The target is an N-acetyltransferase from Enterococcus faecalis.

Target sequence: MSKIDIKVYIPPYNKQNFYSLMGKYFAERVYRRKLPYLINTSSTIWFLLMNKERIIGFSSIQISNEFIDIGDVFVEDENDDTRKYLLEKVLFFIDKKCEKKCVRISLKKDQYLNNLKHYCFKQYRETKNYLFFRREINEQD

Starting minibinder sequence: QSPEEYIGERIDAAREDGVKLPKKKLSELEKRLKEFYEEAKKKGDKKRMKRVKRVLKKLRKFRKSQ

Here is the predicted structure of the unmutated complex.
Amino acid sequence: MSKIDIKVYIPPYNKQNFYSLMGKYFAERVYRRKLPYLINTSSTIWFLLMNKERIIGFSSIQISNEFIDIGDVFVEDENDDTRKYLLEKVLFFIDKKCEKKCVRISLKKDQYLNNLKHYCFKQYRETKNYLFFRREINEQD
Amino acid sequence: QSPEEYIGERIDAAREDGVKLPKKKLSELEKRLKEFYEEAKKKGDKKRMKRVKRVLKKLRKFRKSQ
């Protein structure tokens, strides 16, 4: 594979450096329409999927008292294997670096990753366009 | 699916799941919905204007309830 790496941005981080890579996803019309729920906050942890110096995807987590919520799992080429790889890296970070909490993720039905059961996620809600999964605190052990 | 419908569905899910959203996220989502409304108004798209207004009302209600 080409040189693929994950850059992790844990607040506080250098915003100039972060937005030099992520700015287009927040500002450009095509991405604001594709990812209209994508908003940065002071507590969001970001995972940038890098091919050398070029960003090719990203995800995020939001940690609250009871939950870890995984944000969009976005890849530019919409490749399912790349999306799975990115999600696996996010889950590895959660499992190794975060306090144990219930983990939640929602995915568009056409982006469903059929291997979520291997990571102990169970579906708990379905809407017209989304599947919602959660993993309970002790499922990773 | 339109961008405003995407936002509306995510707000519904957050409400039903008991998810609290940061104030900055709620403010930026409202700003984004207002932009969609102005886009619809410029095009004379009354159906979209009504759809965006419904999602704005939903967001504002969610904001008050958390």

All structures described here are computed, and every effect on binding is a prediction that has not been tested by experiment.

## Design 1: E16R

E16R makes the modelled interaction far weaker than in the starting design, which serves as the parent until a design outranks it. Binder Glu16, in helix 1, lies against target Arg125 and forms a salt bridge with it. Arginine reverses the charge, probably turning attraction into repulsion, and the mutant cannot be placed reliably on the target.

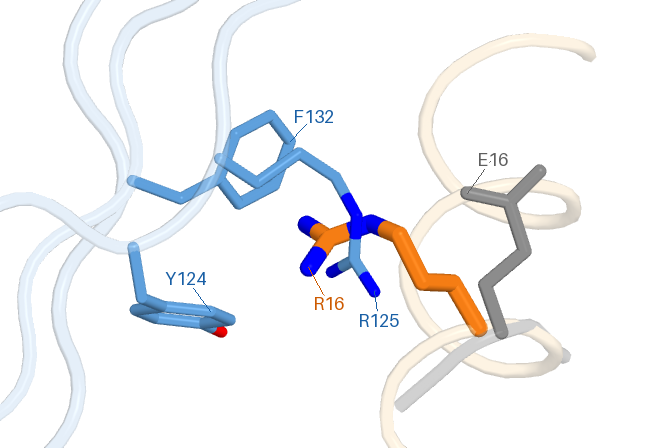
E16R overlaid on the parent's pose near target Tyr124, Arg125 and Phe132, with the old side chain gray, the new one orange and target residues blue. Only one of the repeated predictions is pictured each time, with dashes for its possible hydrogen bonds; the text goes by what most predictions agree on, which may be fewer bonds.

## Design 2: I7E

The I7E design ranks far worse than the parent. Binder Ile7, in helix 1, rests on the nonpolar ring of target Pro36, whereas the mutant has no dependable binding geometry. A likely reason is that glutamate gives up a hydrophobic contact and brings a charge that is costly to shield from water.

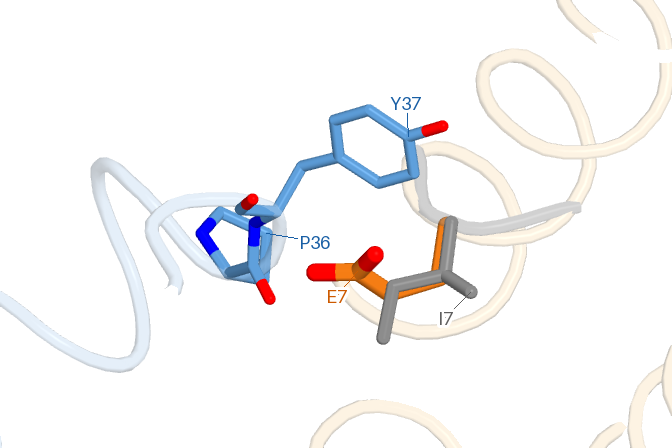
I7E overlaid on the parent's pose beside target Pro36 and Tyr37.

## Design 3: R10P+K24M

R10P+K24M is strongly disfavored by the calculation, which yields no trustworthy complex. In the parent, Arg10 of helix 1 lies against target Tyr37 and hydrogen-bonds to target Ser106, while Lys24 of helix 2 only grazes target Asn40. Proline cannot make that hydrogen bond and tends to disrupt a helix from within. It is the likelier culprit, although the two mutations are not separated.

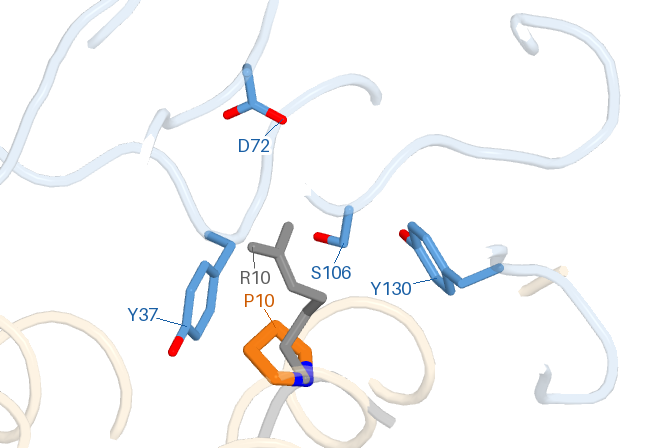
R10P superimposed on the parent's pose among target Tyr37, Asp72, Ser106 and Tyr130.

## Design 4: E16Y+R32Y

Together, E16Y+R32Y are predicted to weaken binding greatly. Tyrosine cannot reproduce the salt bridge from binder Glu16 to target Arg125. Binder Arg32, in helix 2, sits near the like charge of the target's own Arg32, but it also hydrogen-bonds to the backbone of target Pro36 and Leu38, a role well suited to a guanidinium group. The mutant's placement is uncertain, and either replacement could be responsible.

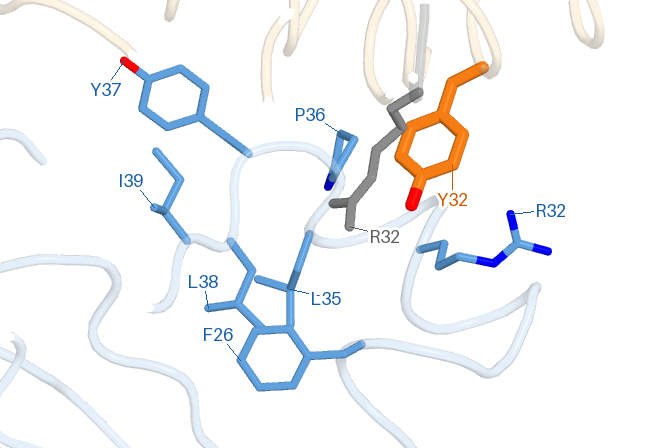
R32Y with target Phe26, Arg32 and the segment from Leu35 to Ile39.

## Design 5: L29F

L29F gives a far poorer predicted binder. Leu29, in binder helix 2, nestles against Tyr37 and Ile39 of a target loop, and with phenylalanine no convincing complex emerges. Both side chains are hydrophobic, so the difficulty is probably one of shape: a larger, rigid ring may not fit where leucine does.

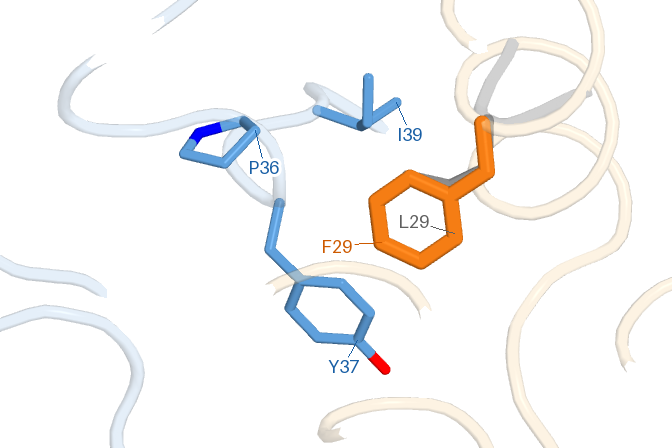
L29F overlaid on the parent's pose next to target Pro36, Tyr37 and Ile39.

## Design 6: A13F

With A13F, the modelled interaction gets much weaker. The methyl group of binder Ala13, in helix 1, meets target Phe132. Phenylalanine could in principle pair with that ring, but the mutant finds no reliable position. The helix probably approaches the target too closely here to admit so much bulk.

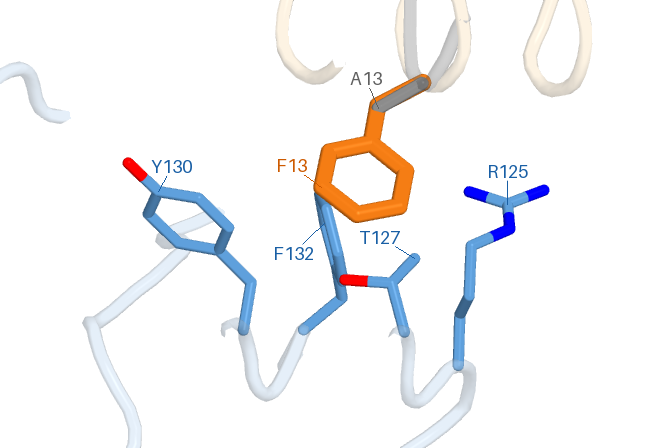
A13F superimposed on the parent's pose near target Arg125, Thr127, Tyr130 and Phe132.

## Design 7: R10K

R10K ranks better and becomes the parent. Like the arginine before it, binder Lys10 touches target Tyr37 and hydrogen-bonds to target Ser106, and it adds contact with target Tyr130. Next door, binder Glu9 shifts its packing from target Thr127 to Asn129. Lysine keeps the positive charge and a long aliphatic stem, and its slimmer tip may settle more easily among the tyrosines in this parent.

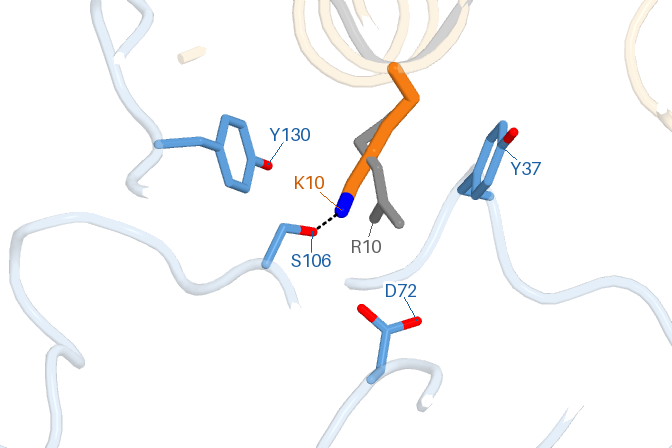
R10K among target Tyr37, Asp72, Ser106 and Tyr130.

## Design 8: I7M+K25Y

The calculation strongly disfavors I7M+K25Y and leaves its binding geometry unresolved. Methionine replaces the branched binder Ile7, which rests on target Pro36, with a more flexible chain. Tyrosine replaces binder Lys25 of helix 2, which lies along target Tyr37 and Ile39 and hydrogen-bonds to the Tyr37 backbone. Both mutations face the same target loop, and either could disturb the fit.

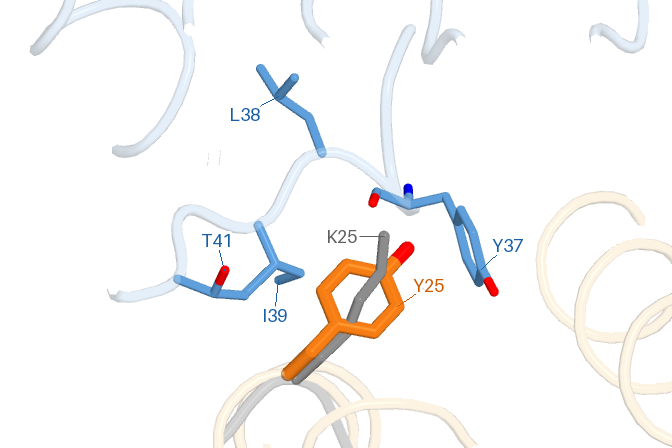
K25Y overlaid on the parent's pose beside target Tyr37, Leu38, Ile39 and Thr41.

## Design 9: L29I

L29I is predicted to weaken binding. Binder Ile29 still touches target Tyr37 but loses leucine's contact with target Ile39, and the hydrogen bond from binder Lys25 to the target Tyr37 backbone also disappears. Isoleucine matches leucine in size but branches closer to the main chain. Taken with L29F, this suggests that the site selects for shape as well as hydrophobicity.

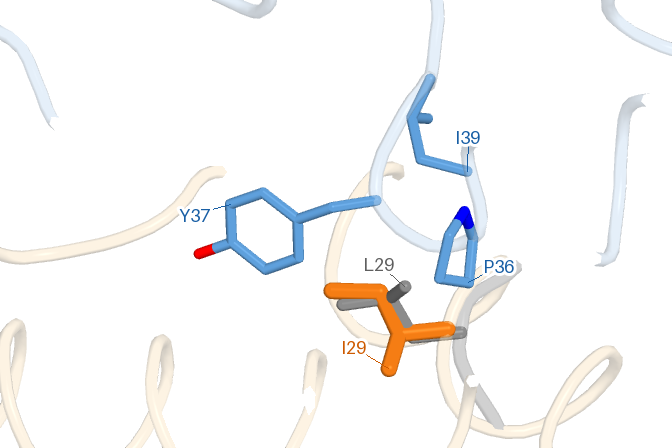
L29I next to target Pro36, Tyr37 and Ile39.

## Design 10: P22H+K23P

P22H+K23P makes the modelled interaction stronger, and both mutations pass into the parent. In the loop between binder helices 1 and 2, His22 keeps proline's contact with target Thr41 and adds a hydrogen bond to target Ser42, which a proline side chain cannot make. Binder position 23 has no persistent target contact as either lysine or proline. It begins helix 2, where proline is often well tolerated, so any contribution is probably through the binder's own conformation.

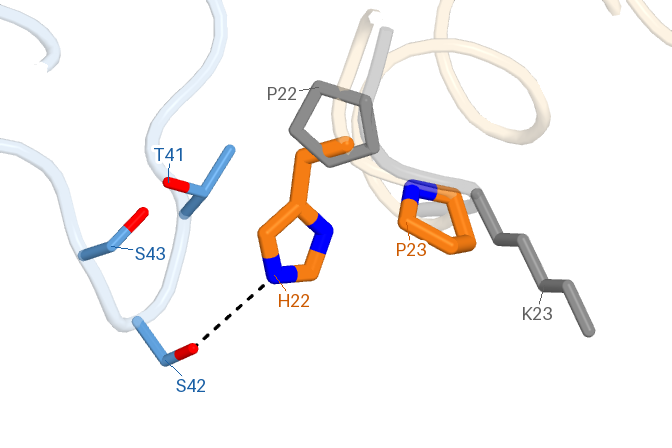
P22H+K23P near target Thr41, Ser42 and Ser43.

## Design 11: H22P

H22P gives a poorer predicted binder than the parent. Binder Pro22 still meets target Thr41, but the hydrogen bond to target Ser42 is gone, and binder Lys43 now lies near the like charge of target Arg33. Because the binder retains Pro23, this comparison isolates a benefit of His22, plausibly from its polar ring. It does not show whether Pro23 also helps.

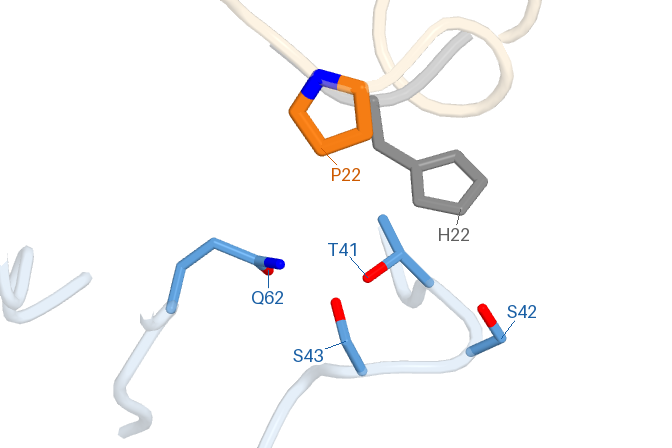
H22P with target Thr41, Ser42, Ser43 and Gln62.

## Design 12: V19W

The V19W design ranks far worse. Val19, in the same binder loop, only brushes target Arg104, whereas tryptophan lies against it. An indole beside an arginine is often favorable, so the contacts do not explain this result. The large ring may strain the loop, but that is conjecture.

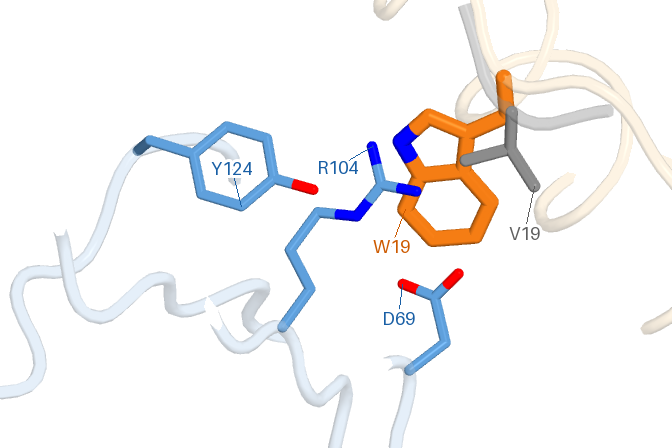
V19W near target Asp69, Arg104 and Tyr124.

## Design 13: E16Q+K25Y

E16Q+K25Y is predicted to weaken binding sharply, and no well-defined complex results. Glutamine preserves the approximate size of binder Glu16 but lacks the charge for a salt bridge with target Arg125. Tyrosine again replaces binder Lys25, which hydrogen-bonds to the target Tyr37 backbone. With both changed at once, the cost of neutralizing Glu16 cannot be judged separately.

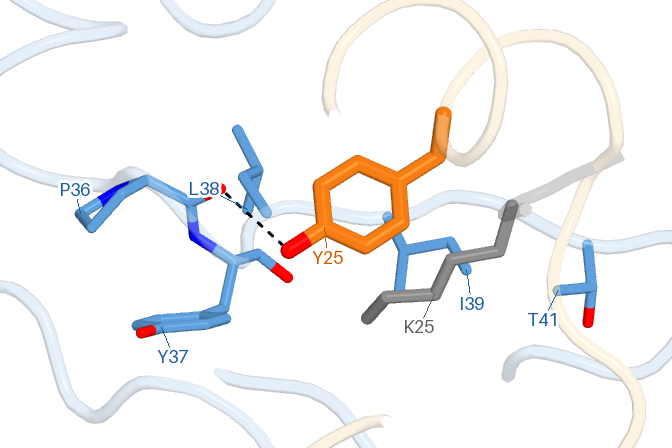
K25Y beside target Pro36, Tyr37, Leu38, Ile39 and Thr41.

## Design 14: Y6H+K24Q

Y6H+K24Q is favored by the calculation and becomes the parent. In helix 1, binder His6 keeps tyrosine's contacts with target Pro36 and Tyr130, loses that with Tyr37, and trades a hydrogen bond to target Asp72 for one to Tyr130. In helix 2, binder Lys24 only skims target Ile39 and Asn40, whereas Gln24 rests on target Thr41 and hydrogen-bonds to the side chain and backbone of Ser42. An amide suits this polar loop because it can both donate and accept.

Elsewhere, binder Glu9 gains contact with target Thr127 and hydrogen bonds to the backbone of target Lys128 and Asn129, while binder Glu39 loses a salt bridge to target Arg29. Neither mutation can be credited alone.

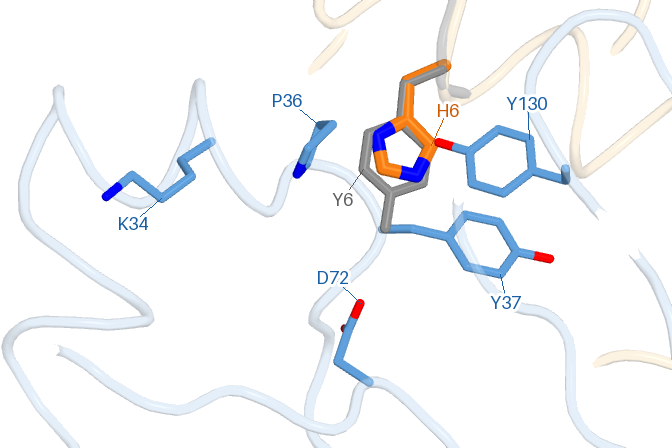
Y6H among target Lys34, Pro36, Tyr37, Asp72 and Tyr130.

## Design 15: K25Y

On its own, K25Y makes the modelled interaction far weaker. Binder Tyr25 still lies against target Tyr37 and Ile39 but lacks lysine's hydrogen bond to the Tyr37 backbone. Binder Gln1, Glu9 and His22 also lose hydrogen bonds, to target Tyr130, the Lys128 backbone and Ser42, respectively. New contacts from binder His6, Val19 and the Ile7 backbone do not compensate. Lys25 thus appears to hold the wider interface in register, and its loss may well have contributed in designs 8 and 13.

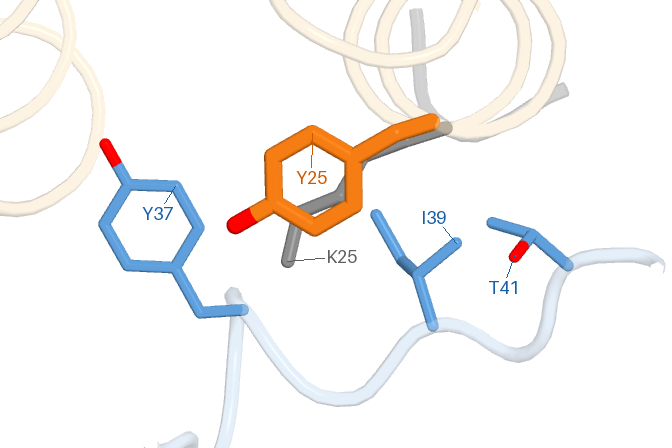
K25Y next to target Tyr37, Ile39 and Thr41.

## Design 16: K25M+E28F

K25M+E28F yields a much poorer predicted binder, with no credible placement on the target. Methionine resembles the stem of binder Lys25 but cannot donate its hydrogen bond to the target backbone. Phenylalanine puts a bulky ring where binder Glu28, also in helix 2, touches target Ile39. The result fits a need for the lysine's ammonium group, though E28F may share the blame.

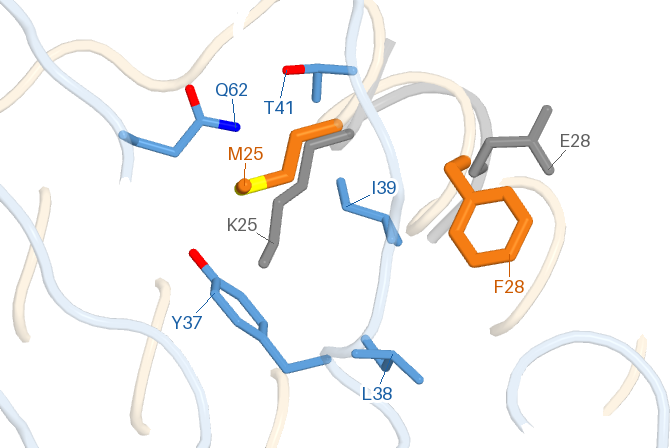
K25M+E28F with target Tyr37, Leu38, Ile39, Thr41 and Gln62.

## Design 17: K10R+Q24K

K10R+Q24K ranks about level with the parent, which is retained. Binder Arg10 keeps the contacts with target Tyr37 and Tyr130 and exchanges the hydrogen bond to target Ser106 for a salt bridge with Asp72. Binder Lys24 gives up glutamine's hold on target Thr41 and Ser42, making only glancing contact with Ile39 and Asn40.

Binder Gln1 and His22 lose their hydrogen bonds to target Tyr130 and Ser42, but binder Glu39 regains its salt bridge with target Arg29, and binder Arg48 is no longer close to target Arg33. Gains and losses may cancel. In this setting, the pair of Lys10 and Gln24 is not essential to the predicted binding.

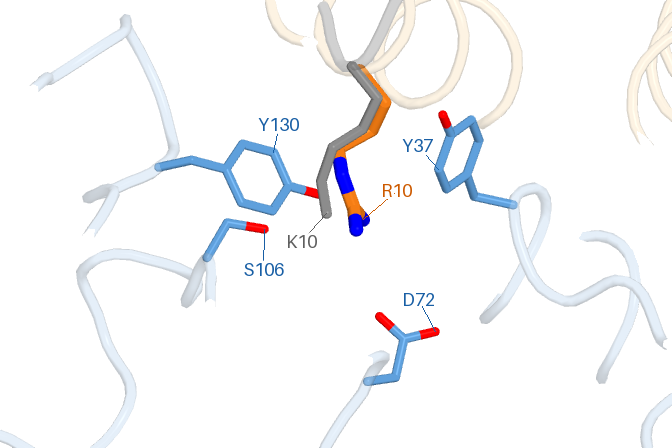
K10R among target Tyr37, Asp72, Ser106 and Tyr130.

## What the target asks of a binder

The best overall is design 14, which carries Y6H+R10K+P22H+K23P+K24Q. It ranks far better than the starting design, and its interface is predicted with confidence.

Final sequence: QSPEEHIGEKIDAAREDGVKLHPQKLSELEKRLKEFYEEAKKKGDKKRMKRVKRVLKKLRKFRKSQ

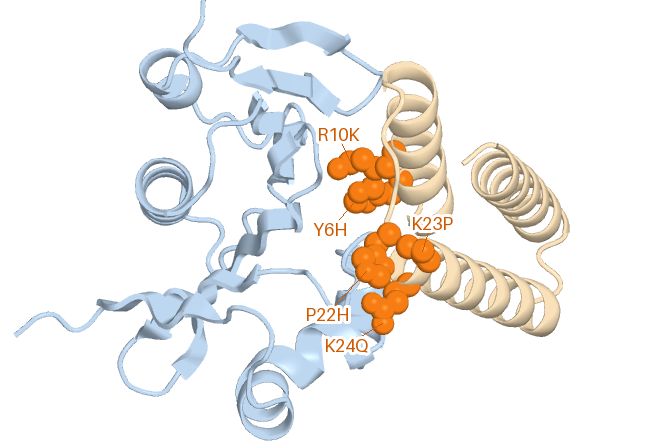
The whole final complex, with the target pale blue, the binder pale orange and side chains that differ from the start as orange spheres.

The predictions favor a binder that fits closely around the target loop from Pro36 to Ile39, covering its side chains and hydrogen-bonding to its backbone. On the binder, this calls for a nonpolar residue such as isoleucine at position 7, the shape of leucine at 29 and the long, charged donor of lysine at 25. Binder Arg32 adds backbone hydrogen bonds, though it is never varied alone.

Along binder helix 1, the calculation prefers a small residue at 13, facing target Phe132, and an acidic one at 16, facing target Arg125. Position 10 accommodates lysine or arginine against target Tyr37 and Tyr130, with lysine ahead in the one direct comparison. Near target Thr41 and Ser42, a hydrogen-bonding histidine at binder position 22 is favored over proline. Binder His6 and Gln24 are supported only as a pair.

The predictions argue against reversing the charge at binder position 16, placing an acid at 7, removing the lysine at 25 and, probably, putting proline inside helix 1. They also disfavor the aromatic replacements tried at 13, 19, 25 and 29. On this surface, matching shape and well-placed polar groups appear to count for more than added bulk.